# Nanobody swaps against an alphaproteobacterial thioredoxin

A tryptophan on a surface loop, just ahead of the active-site cysteines, marked the site addressed here on a thioredoxin from Alphaproteobacteria. The binder was a 118-residue nanobody (VHH), and each variant was built on the best design so far. All structures and binding outcomes were computed, not measured.

Target sequence: MSVTVTDATFQRDVLASQKPVLVDFFTEWCAPCKPLAVSLDELSGEIGDKITIVKVNAEASPNATNKYGVRGFPTMLIFKGGEVAASRSGAMPKNKIREWIEQSI

Starting nanobody: QVQLVESGGGLVRPGGSLRLSCAASGSIFSKFLVGWYRQAPGKQRELVARIKGIVDPKYADSVKGRFTISRDNAKNAVYLQMNSLKPEDTAVYYCNALYPGIEPILYWGQGTQVTVSS

Folding the sequences together gives this model.
């Protein structure tokens, strides 16, 4: 199950993480965000030893969202060593998400 | 591209009223989910009120009965009427607009300060 990260915890949980971190930026009123979150919860259980998967509510945590230029939702960013290594916007099938993660870490 | 500009903030005594306005640029404003959020120093930004059309607004529990959101699609504007203001309502108030669809896009204004103080 993916943990919600906030503006207050973003530095600790994303930028300072020793593992790669996938951040799913979402909003409460985003219909395509819901099936993406289900796919990411499943992937977290399957590949969580290789990458930490977290989510950020863009309405509640605007600072992290704005800092990384996230304007469309859903948007996924992969962080490695505190820097953005990859980005994707829009929902995509679970298998495509897994492929993208493997190519980015 | 949508731009949002808030106005109407200021200093008011407890029990007073303010009316915030948010002017939007854009030709399809009526399709947007629009709302007001607020952020006090050291706290997370929180929903105050949100409206999808002209009916069925949603409010945070802390403001129900005191605040009213409305929109005027002809003027590309959304309003927040704030009555019975309390010191706890002190914050920067932001309007936002979300274009629904396959890849929703979220727009924010720059914010307007509301201070409720004796």
């Amino acid at each position: 199950m993916s943990v919600t990260v906030t503006d207050a915890t973003f530095q600790r949980d994303v930028l300072a993480s020793q593992k790669p971190v996938l951040v799913d930026f979402f909003t409460e009123w985003c219909a395509p965000c819901k099936p993406l979150a289900v796919s990411l919860d499943e992937l977290s259980g399957e590949i969580g030893d290789k990458i930490t998967i977290v989510k950020v509510n863009a309405e509640a945590s605007p600072n992290a969202t704005n800092k990384y230029g996230v304007r469309g939702f859903p948007t996924m960013l992969i962080f490695k060593g505190g820097e953005v290594a990859a980005s994707r916007s829009g929902a995509m099938p679970k298998n495509k998400i897994r492929e993208w993660i493997e190519q980015s870490i | 591209q949508v731009q949002l500009v808030e106005s109407g903030g200021g200093l008011v005594r407890p029990g007073g009223s303010l009316r915030l306005s948010c002017a939007a640029s854009g030709s399809i404003f009526s399709k947007f989910l629009v709302g007001w959020y607020r952020q006090a120093p050291g706290k997370q930004r929180e929903l105050v009120a949100r409206i999808k059309g002209i009916v069925d607004p949603k409010y945070a529990d802390s403001v129900k009965g005191r605040f009213t959101i409305s929109r005027d699609n002809a003027k590309n504007a959304v309003y927040l009427q704030m009555n019975s203001l309390k010191p706890e309502d002190t914050a920067v108030y932001y309007c936002n607009a979300l274009y629904p669809g396959i890849e929703p896009i979220l727009y924010w204004g720059q914010g307007t300060q509301v201070t409720v103080s004796s």

Numbering ran sequentially along each chain, without an antibody scheme. In the starting model, the binder's L33, R50 and L98 gathered around that tryptophan, target W29. Binder P104 and L106, in CDR3, formed backbone hydrogen bonds with target F73 and R71, respectively. From the framework, Y37 and W108 met target E59, while Q44 and R45 reached target T6 and P62.

## L98P

Binder L98, in CDR3, rested against target W29. The L98P variant was predicted to bind less strongly than the best design so far, which was still the starting nanobody. It could not be placed reliably on the target. Proline has less reach than leucine and lacks a backbone NH, so it may have both uncovered the tryptophan and distorted the base of the loop.

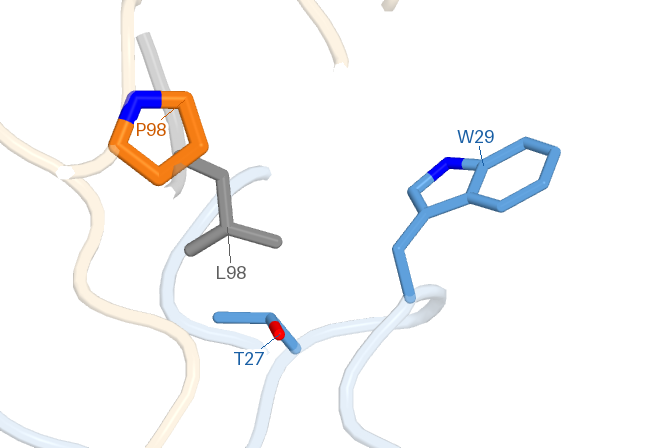
L98P laid onto the earlier design's pose near target T27 and W29, with the old side chain gray, the new one orange and target residues blue. These views use one predicted model apiece and draw its polar contacts as dashes; the text goes by what most predictions agree on, which may be fewer bonds.

## L33I/L106G

Binder L33, in CDR1, touched target W29, while L106 lay against target F73 and bonded to the backbone of R71. Adding L33I/L106G was expected to weaken binding. No dependable pose emerged. Glycine removed a hydrophobic side chain and isoleucine reshaped another, but their effects could not be separated.

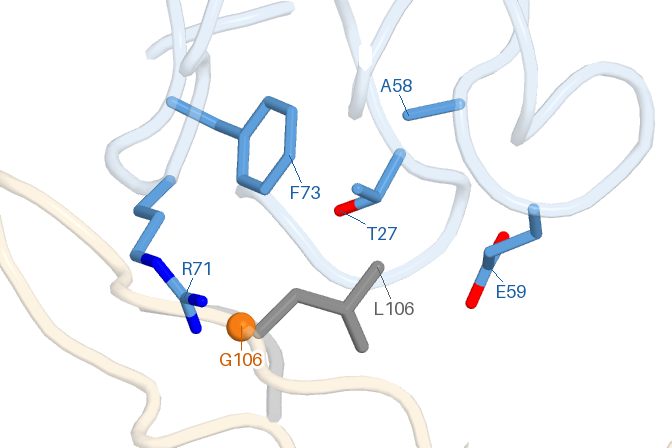
L106G with target T27, A58, E59, R71 and F73.

## L33W/R50N

Binder L33 and R50, the latter in CDR2, both leaned on target W29. When L33W/R50N was introduced, predicted binding declined. The arrangement of the complex became uncertain. A bulky indole at 33 might have crowded the target's tryptophan, or the short asparagine might have fallen short of it.

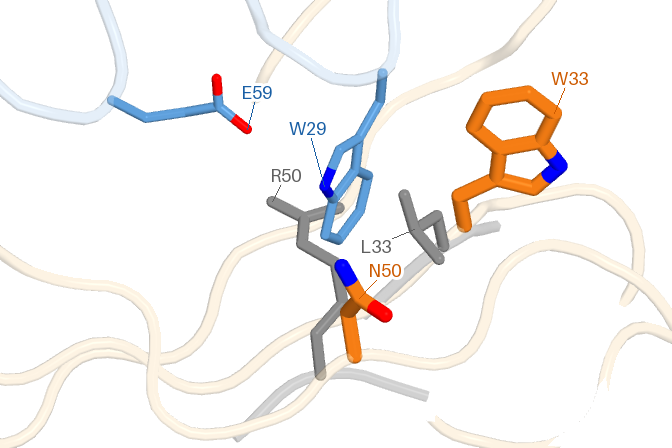
R50N and L33W with target W29 and E59.

## L106I

This swap changed only binder L106, the neighbor of target F73 and backbone partner of R71. The predicted effect of L106I was weaker binding. The model offered no trustworthy placement. Isoleucine is about as hydrophobic as leucine but branches closer to the backbone, suggesting that shape mattered here as well as greasiness.

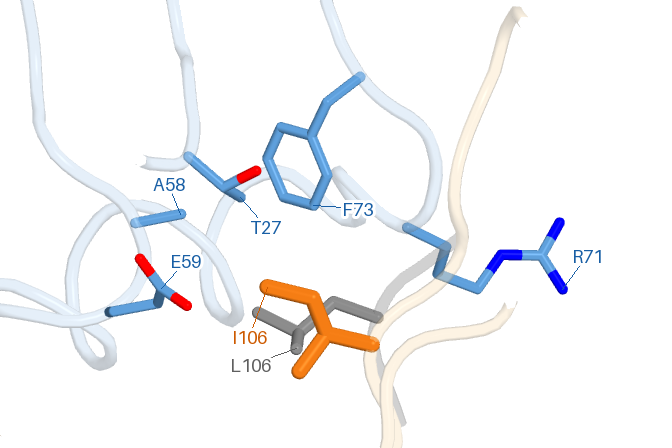
L106I with target T27, A58, E59, R71 and F73.

## G101M

Binder G101, in CDR3, only grazed target P32. Relative to the best design so far, predicted binding with G101M remained about the same. The pose was too uncertain to assign contacts to the methionine, so the result had no structural explanation. The swap was not kept.

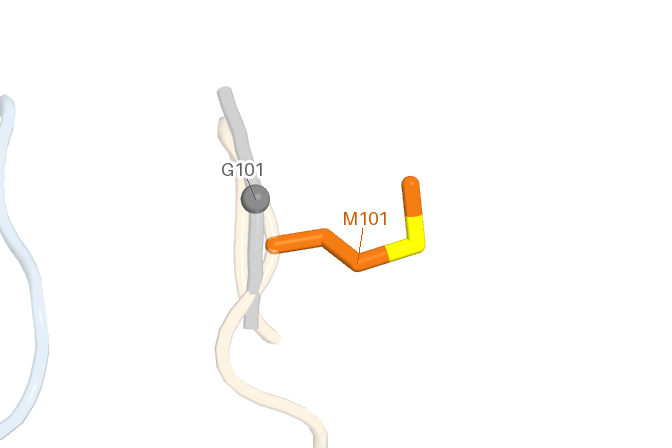
G101M, with no target residue close enough to be drawn.

## I105Y

Binder I105, in CDR3, made slight contact with target R71 and G72. The I105Y variant seemed, in the prediction, to bind about as strongly as the best design so far. Tyrosine settled more fully against both residues, but the hydrogen bond from binder E103 to target S89 disappeared. Gain and loss may have canceled, and I105 stayed.

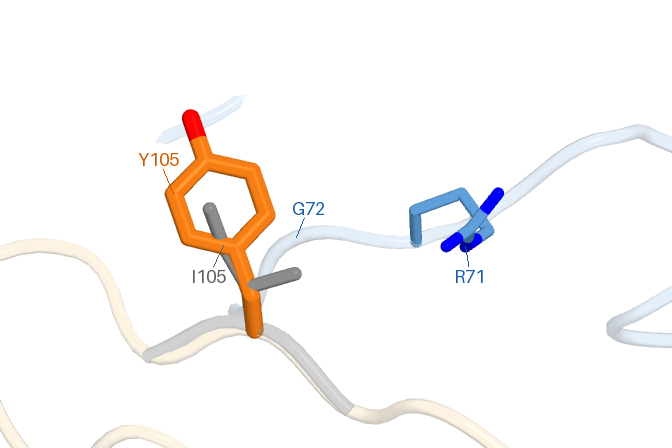
I105Y with target R71 and G72.

## P104S

Binder P104 sat against target C30 and P32 and shared a backbone hydrogen bond with F73. Adding P104S made little difference to computed binding. Serine merely brushed target R71, G72 and F73, and both the backbone bond and binder E103's bond to target S89 were gone. These losses did not explain the unchanged outcome, though they suggested some tolerance for a small residue. Proline was retained.

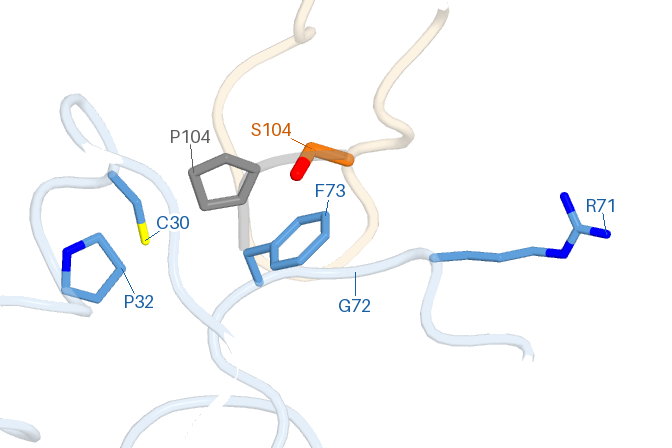
P104S with target C30, P32, R71, G72 and F73.

## E103M

Binder E103, in CDR3, formed a hydrogen bond to target S89, on a strand. When E103M was introduced, predicted binding improved. Methionine gave up that bond and lay across target G72, F73 and S89. A flexible, nonpolar chain probably suited this uncharged patch better than a carboxylate, which is costly to draw out of water. This variant became the best design so far.

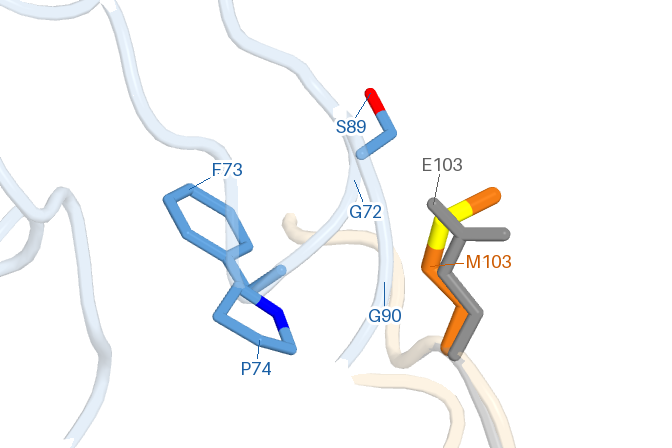
E103M with target G72, F73, P74, S89 and G90.

## L98W

With M103 now in place, binder L98, beside target W29, was swapped for tryptophan. The computed effect of L98W was much weaker binding. No credible pose was found. Taken with L98P, this suggested a space suited to leucine, where a large, rigid ring could not be accommodated.

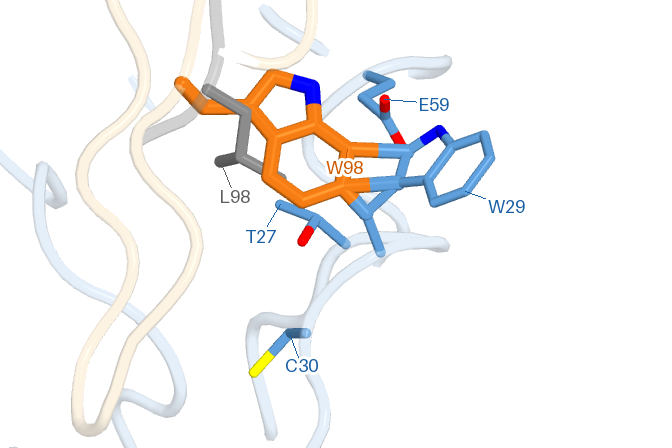
L98W with target T27, W29, C30 and E59.

## L33Q/L106K

Binder L33 bordered target W29, and L106 met target F73 and R71. Relative to the best design so far, predicted binding with L33Q/L106K deteriorated sharply. The nanobody had no well-defined position on the target. Both swaps put polar groups where leucines had faced aromatic rings, and either could have been responsible.

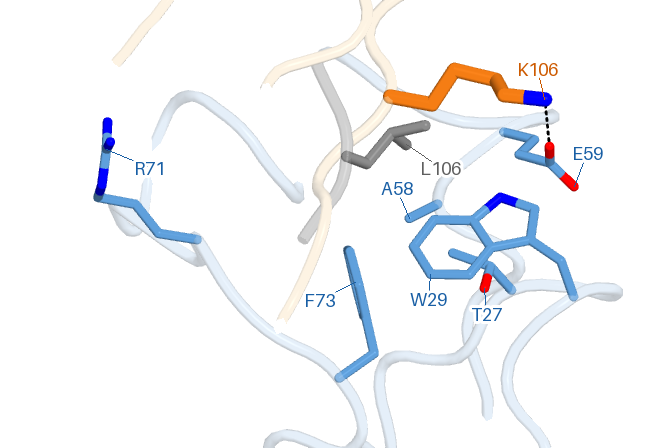
L106K with target T27, W29, A58, E59, R71 and F73.

## L33P/L106H

The same binder leucines, next to target W29 and F73, were replaced with proline and histidine. The L33P/L106H variant appeared in the calculations to bind far less strongly than the best design so far. Its placement was unreliable. Proline may have disturbed the backbone at the end of CDR1, and histidine's polar ring may have fitted poorly at 106, but neither swap was tested alone.

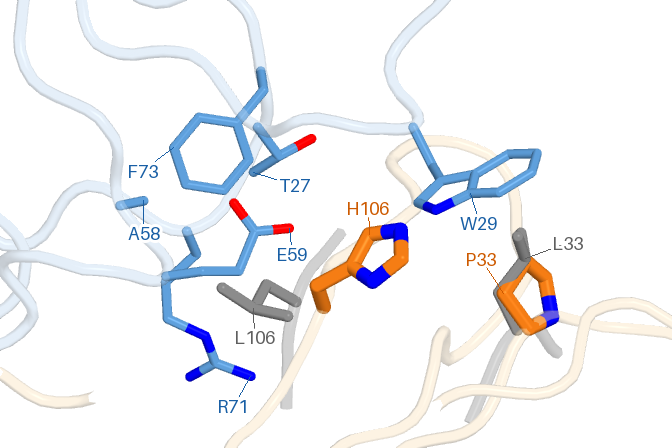
L106H and L33P laid onto the earlier design's pose, with target T27, W29, A58, E59, R71 and F73.

## P104M

Binder P104 contacted target C30 and P32 while bonding to the backbone of F73. Adding P104M was expected to make binding weaker. Methionine kept the backbone bond and the C30 contact but lost P32. Since serine had been tolerated in the starting design, the longer chain seemed a likelier problem than the loss of proline's ring.

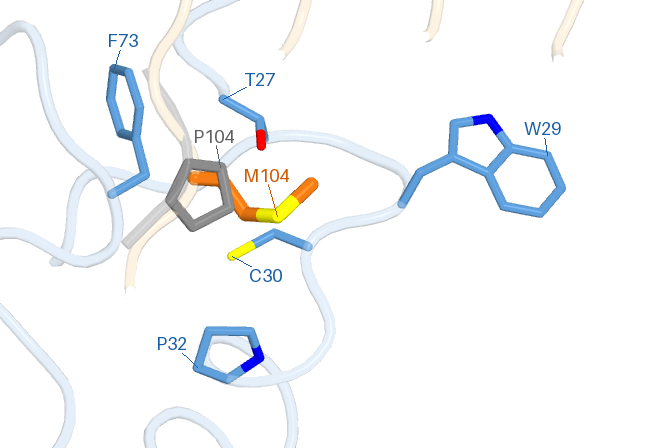
P104M with target T27, W29, C30, P32 and F73.

## L106R

Binder L106 still lay beside target F73, with its backbone bonded to R71. When L106R was introduced, predicted binding declined steeply. The complex could not be modelled with confidence. With no second swap involved, this suggested that a large, charged group was unwelcome next to the phenylalanine, even with the acidic target E59 nearby.

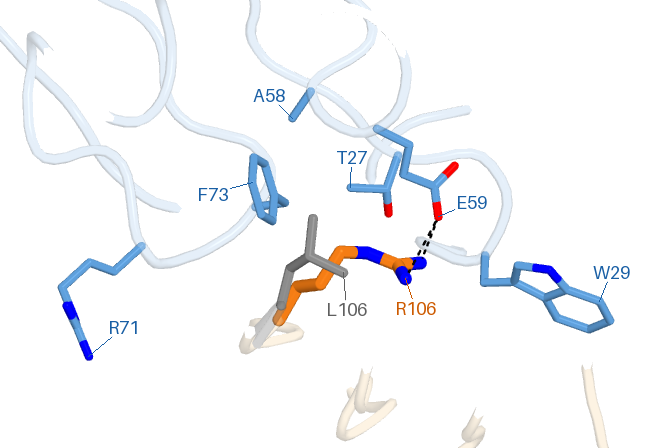
L106R with target T27, W29, A58, E59, R71 and F73.

## K52R

Binder K52, in CDR2, made only glancing contact with target W29. The predicted effect of K52R was neither stronger nor weaker binding. Arginine found no lasting partner on the target. Exchanging one positive residue for another at the rim probably altered little, and lysine stayed.

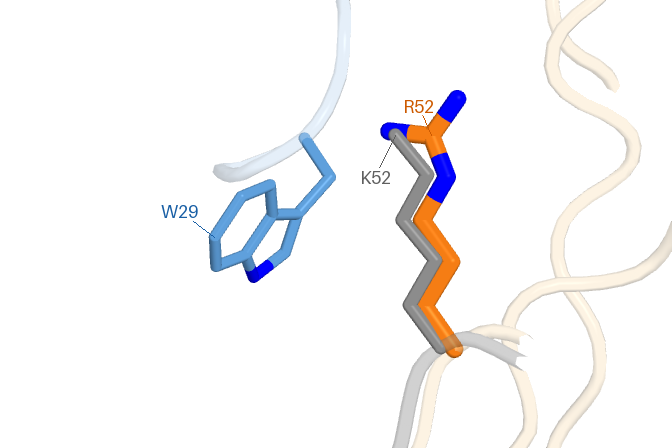
K52R with target W29.

## P104L

Binder P104, which touched target C30 and P32 and bonded to F73, was swapped for leucine. Relative to the best design so far, predicted binding with P104L deteriorated. Leucine preserved all of those interactions, so the contacts alone did not account for the decline. As with methionine, extra bulk beside the active-site loop was a plausible cause.

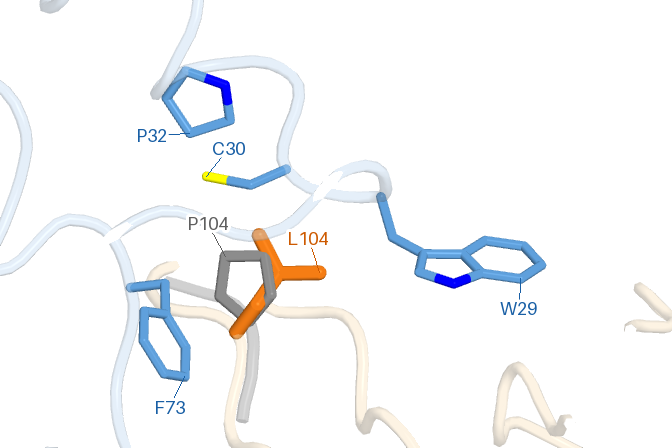
P104L with target W29, C30, P32 and F73.

## L106M

Here binder L106, with its contact to target F73 and backbone bond to R71, became methionine. The L106M variant was predicted to bind more strongly than the best design so far. Methionine kept both interactions and also reached target T27 and A58. Its unbranched, nonpolar chain could apparently extend farther into this space without isoleucine's awkward shape or arginine's charge. The swap was carried forward alongside E103M.

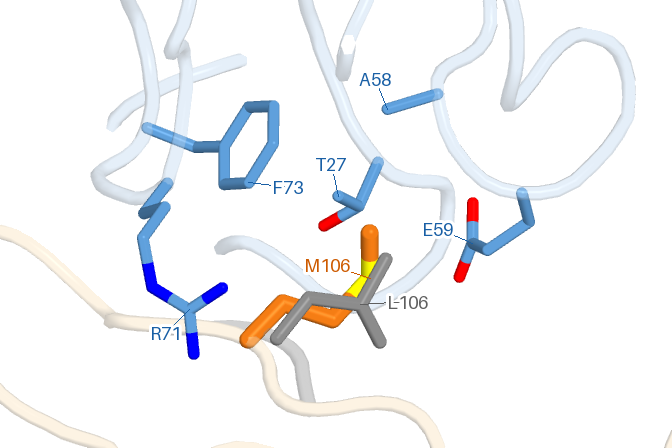
L106M with target T27, A58, E59, R71 and F73.

## F32H/P104A

Binder F32, in CDR1, had no persistent target contact, while P104 touched target C30 and P32 and bonded to F73. Adding F32H/P104A was expected to tighten binding. Histidine skimmed target W29, and alanine kept the C30 contact and the F73 backbone bond while letting go of P32.

The pose also shifted. Binder Y37 moved its hydrogen bond from the side chain of target E59 to its backbone and gained contact with P62. Binder Q44 left target T6 for N63, and binder R45 lost a backbone bond with target A60. A small residue at 104 may have let the nanobody reseat, but neither swap could be credited alone. Both entered the best design so far.

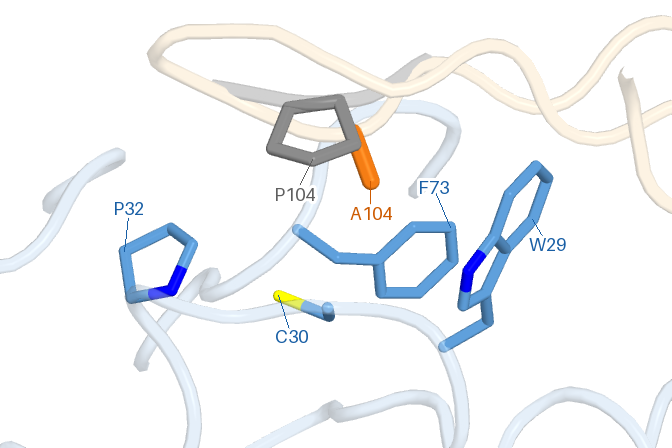
P104A with target W29, C30, P32 and F73.

## M106D

In the shifted pose, binder M106 lay against target A58 and F73 and bonded to the backbone of R71. When M106D was introduced, predicted binding fell sharply. No reliable pose remained. Aspartate probably left the hydrophobic space unfilled while bringing a negative charge near target E59, and methionine was retained.

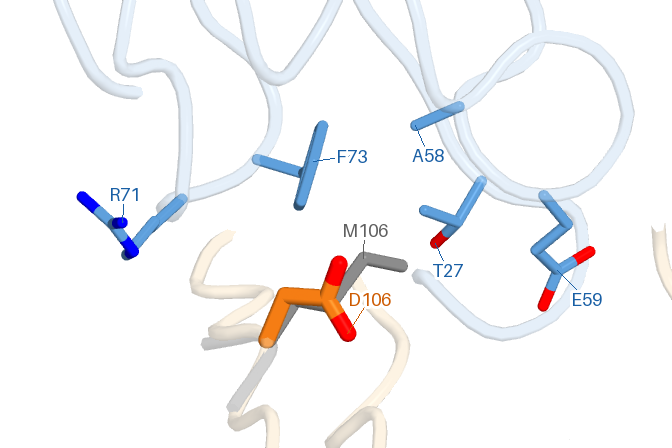
M106D laid onto the earlier design's pose, with target T27, A58, E59, R71 and F73.

## The resulting design

The best design overall carried F32H/E103M/P104A/L106M. It was predicted to bind far better than the starting nanobody, with moderate confidence in the modelled interface.

Final nanobody: QVQLVESGGGLVRPGGSLRLSCAASGSIFSKHLVGWYRQAPGKQRELVARIKGIVDPKYADSVKGRFTISRDNAKNAVYLQMNSLKPEDTAVYYCNALYPGIMAIMYWGQGTQVTVSS

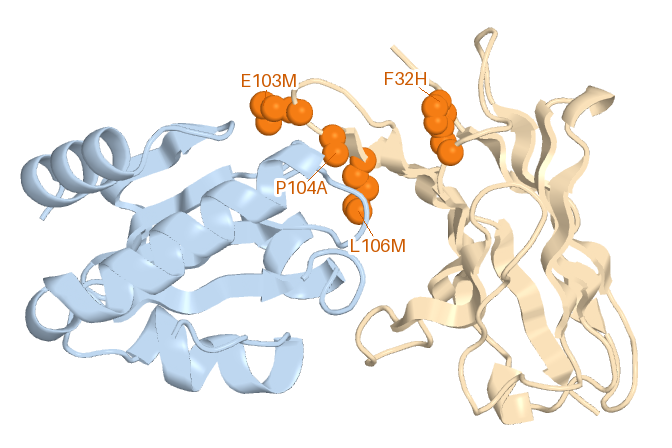
The whole final complex, with the target pale blue, the binder pale orange and the side chains that differ from the start as orange spheres.

## What the predictions favored

The predictions favored a CDR3 held by backbone hydrogen bonds, from binder 104 to target F73 and from binder 106 to target R71, with flexible, nonpolar side chains on either side. Methionine at binder 103 covered target G72, F73, S89 and G90 and was preferred to glutamate. At binder 106, methionine did best and leucine came next. Isoleucine, arginine and aspartate were disfavored there, as were paired variants containing glycine, lysine or histidine.

Binder 104, beside target C30, appeared to need a compact residue. Proline and serine performed similarly, alanine belonged to a favorable pair, and methionine and leucine lowered predicted binding.

Target W29 ended up surrounded by binder L33, K52, L98 and P100. Leucine was favored at 98 over proline or tryptophan. Keeping L33 also looked prudent, although it was only ever changed in pairs. The untested framework residues Y37, Q44, R45 and W108 completed the interface along target E59, P62, N63 and N66, and the swaps at binder 52, 101 and 105 offered no predicted gain.

Overall, the predictions favored well-fitted aliphatic side chains against target W29 and F73, while avoiding added bulk at binder 98 and 104 and charge at binder 106.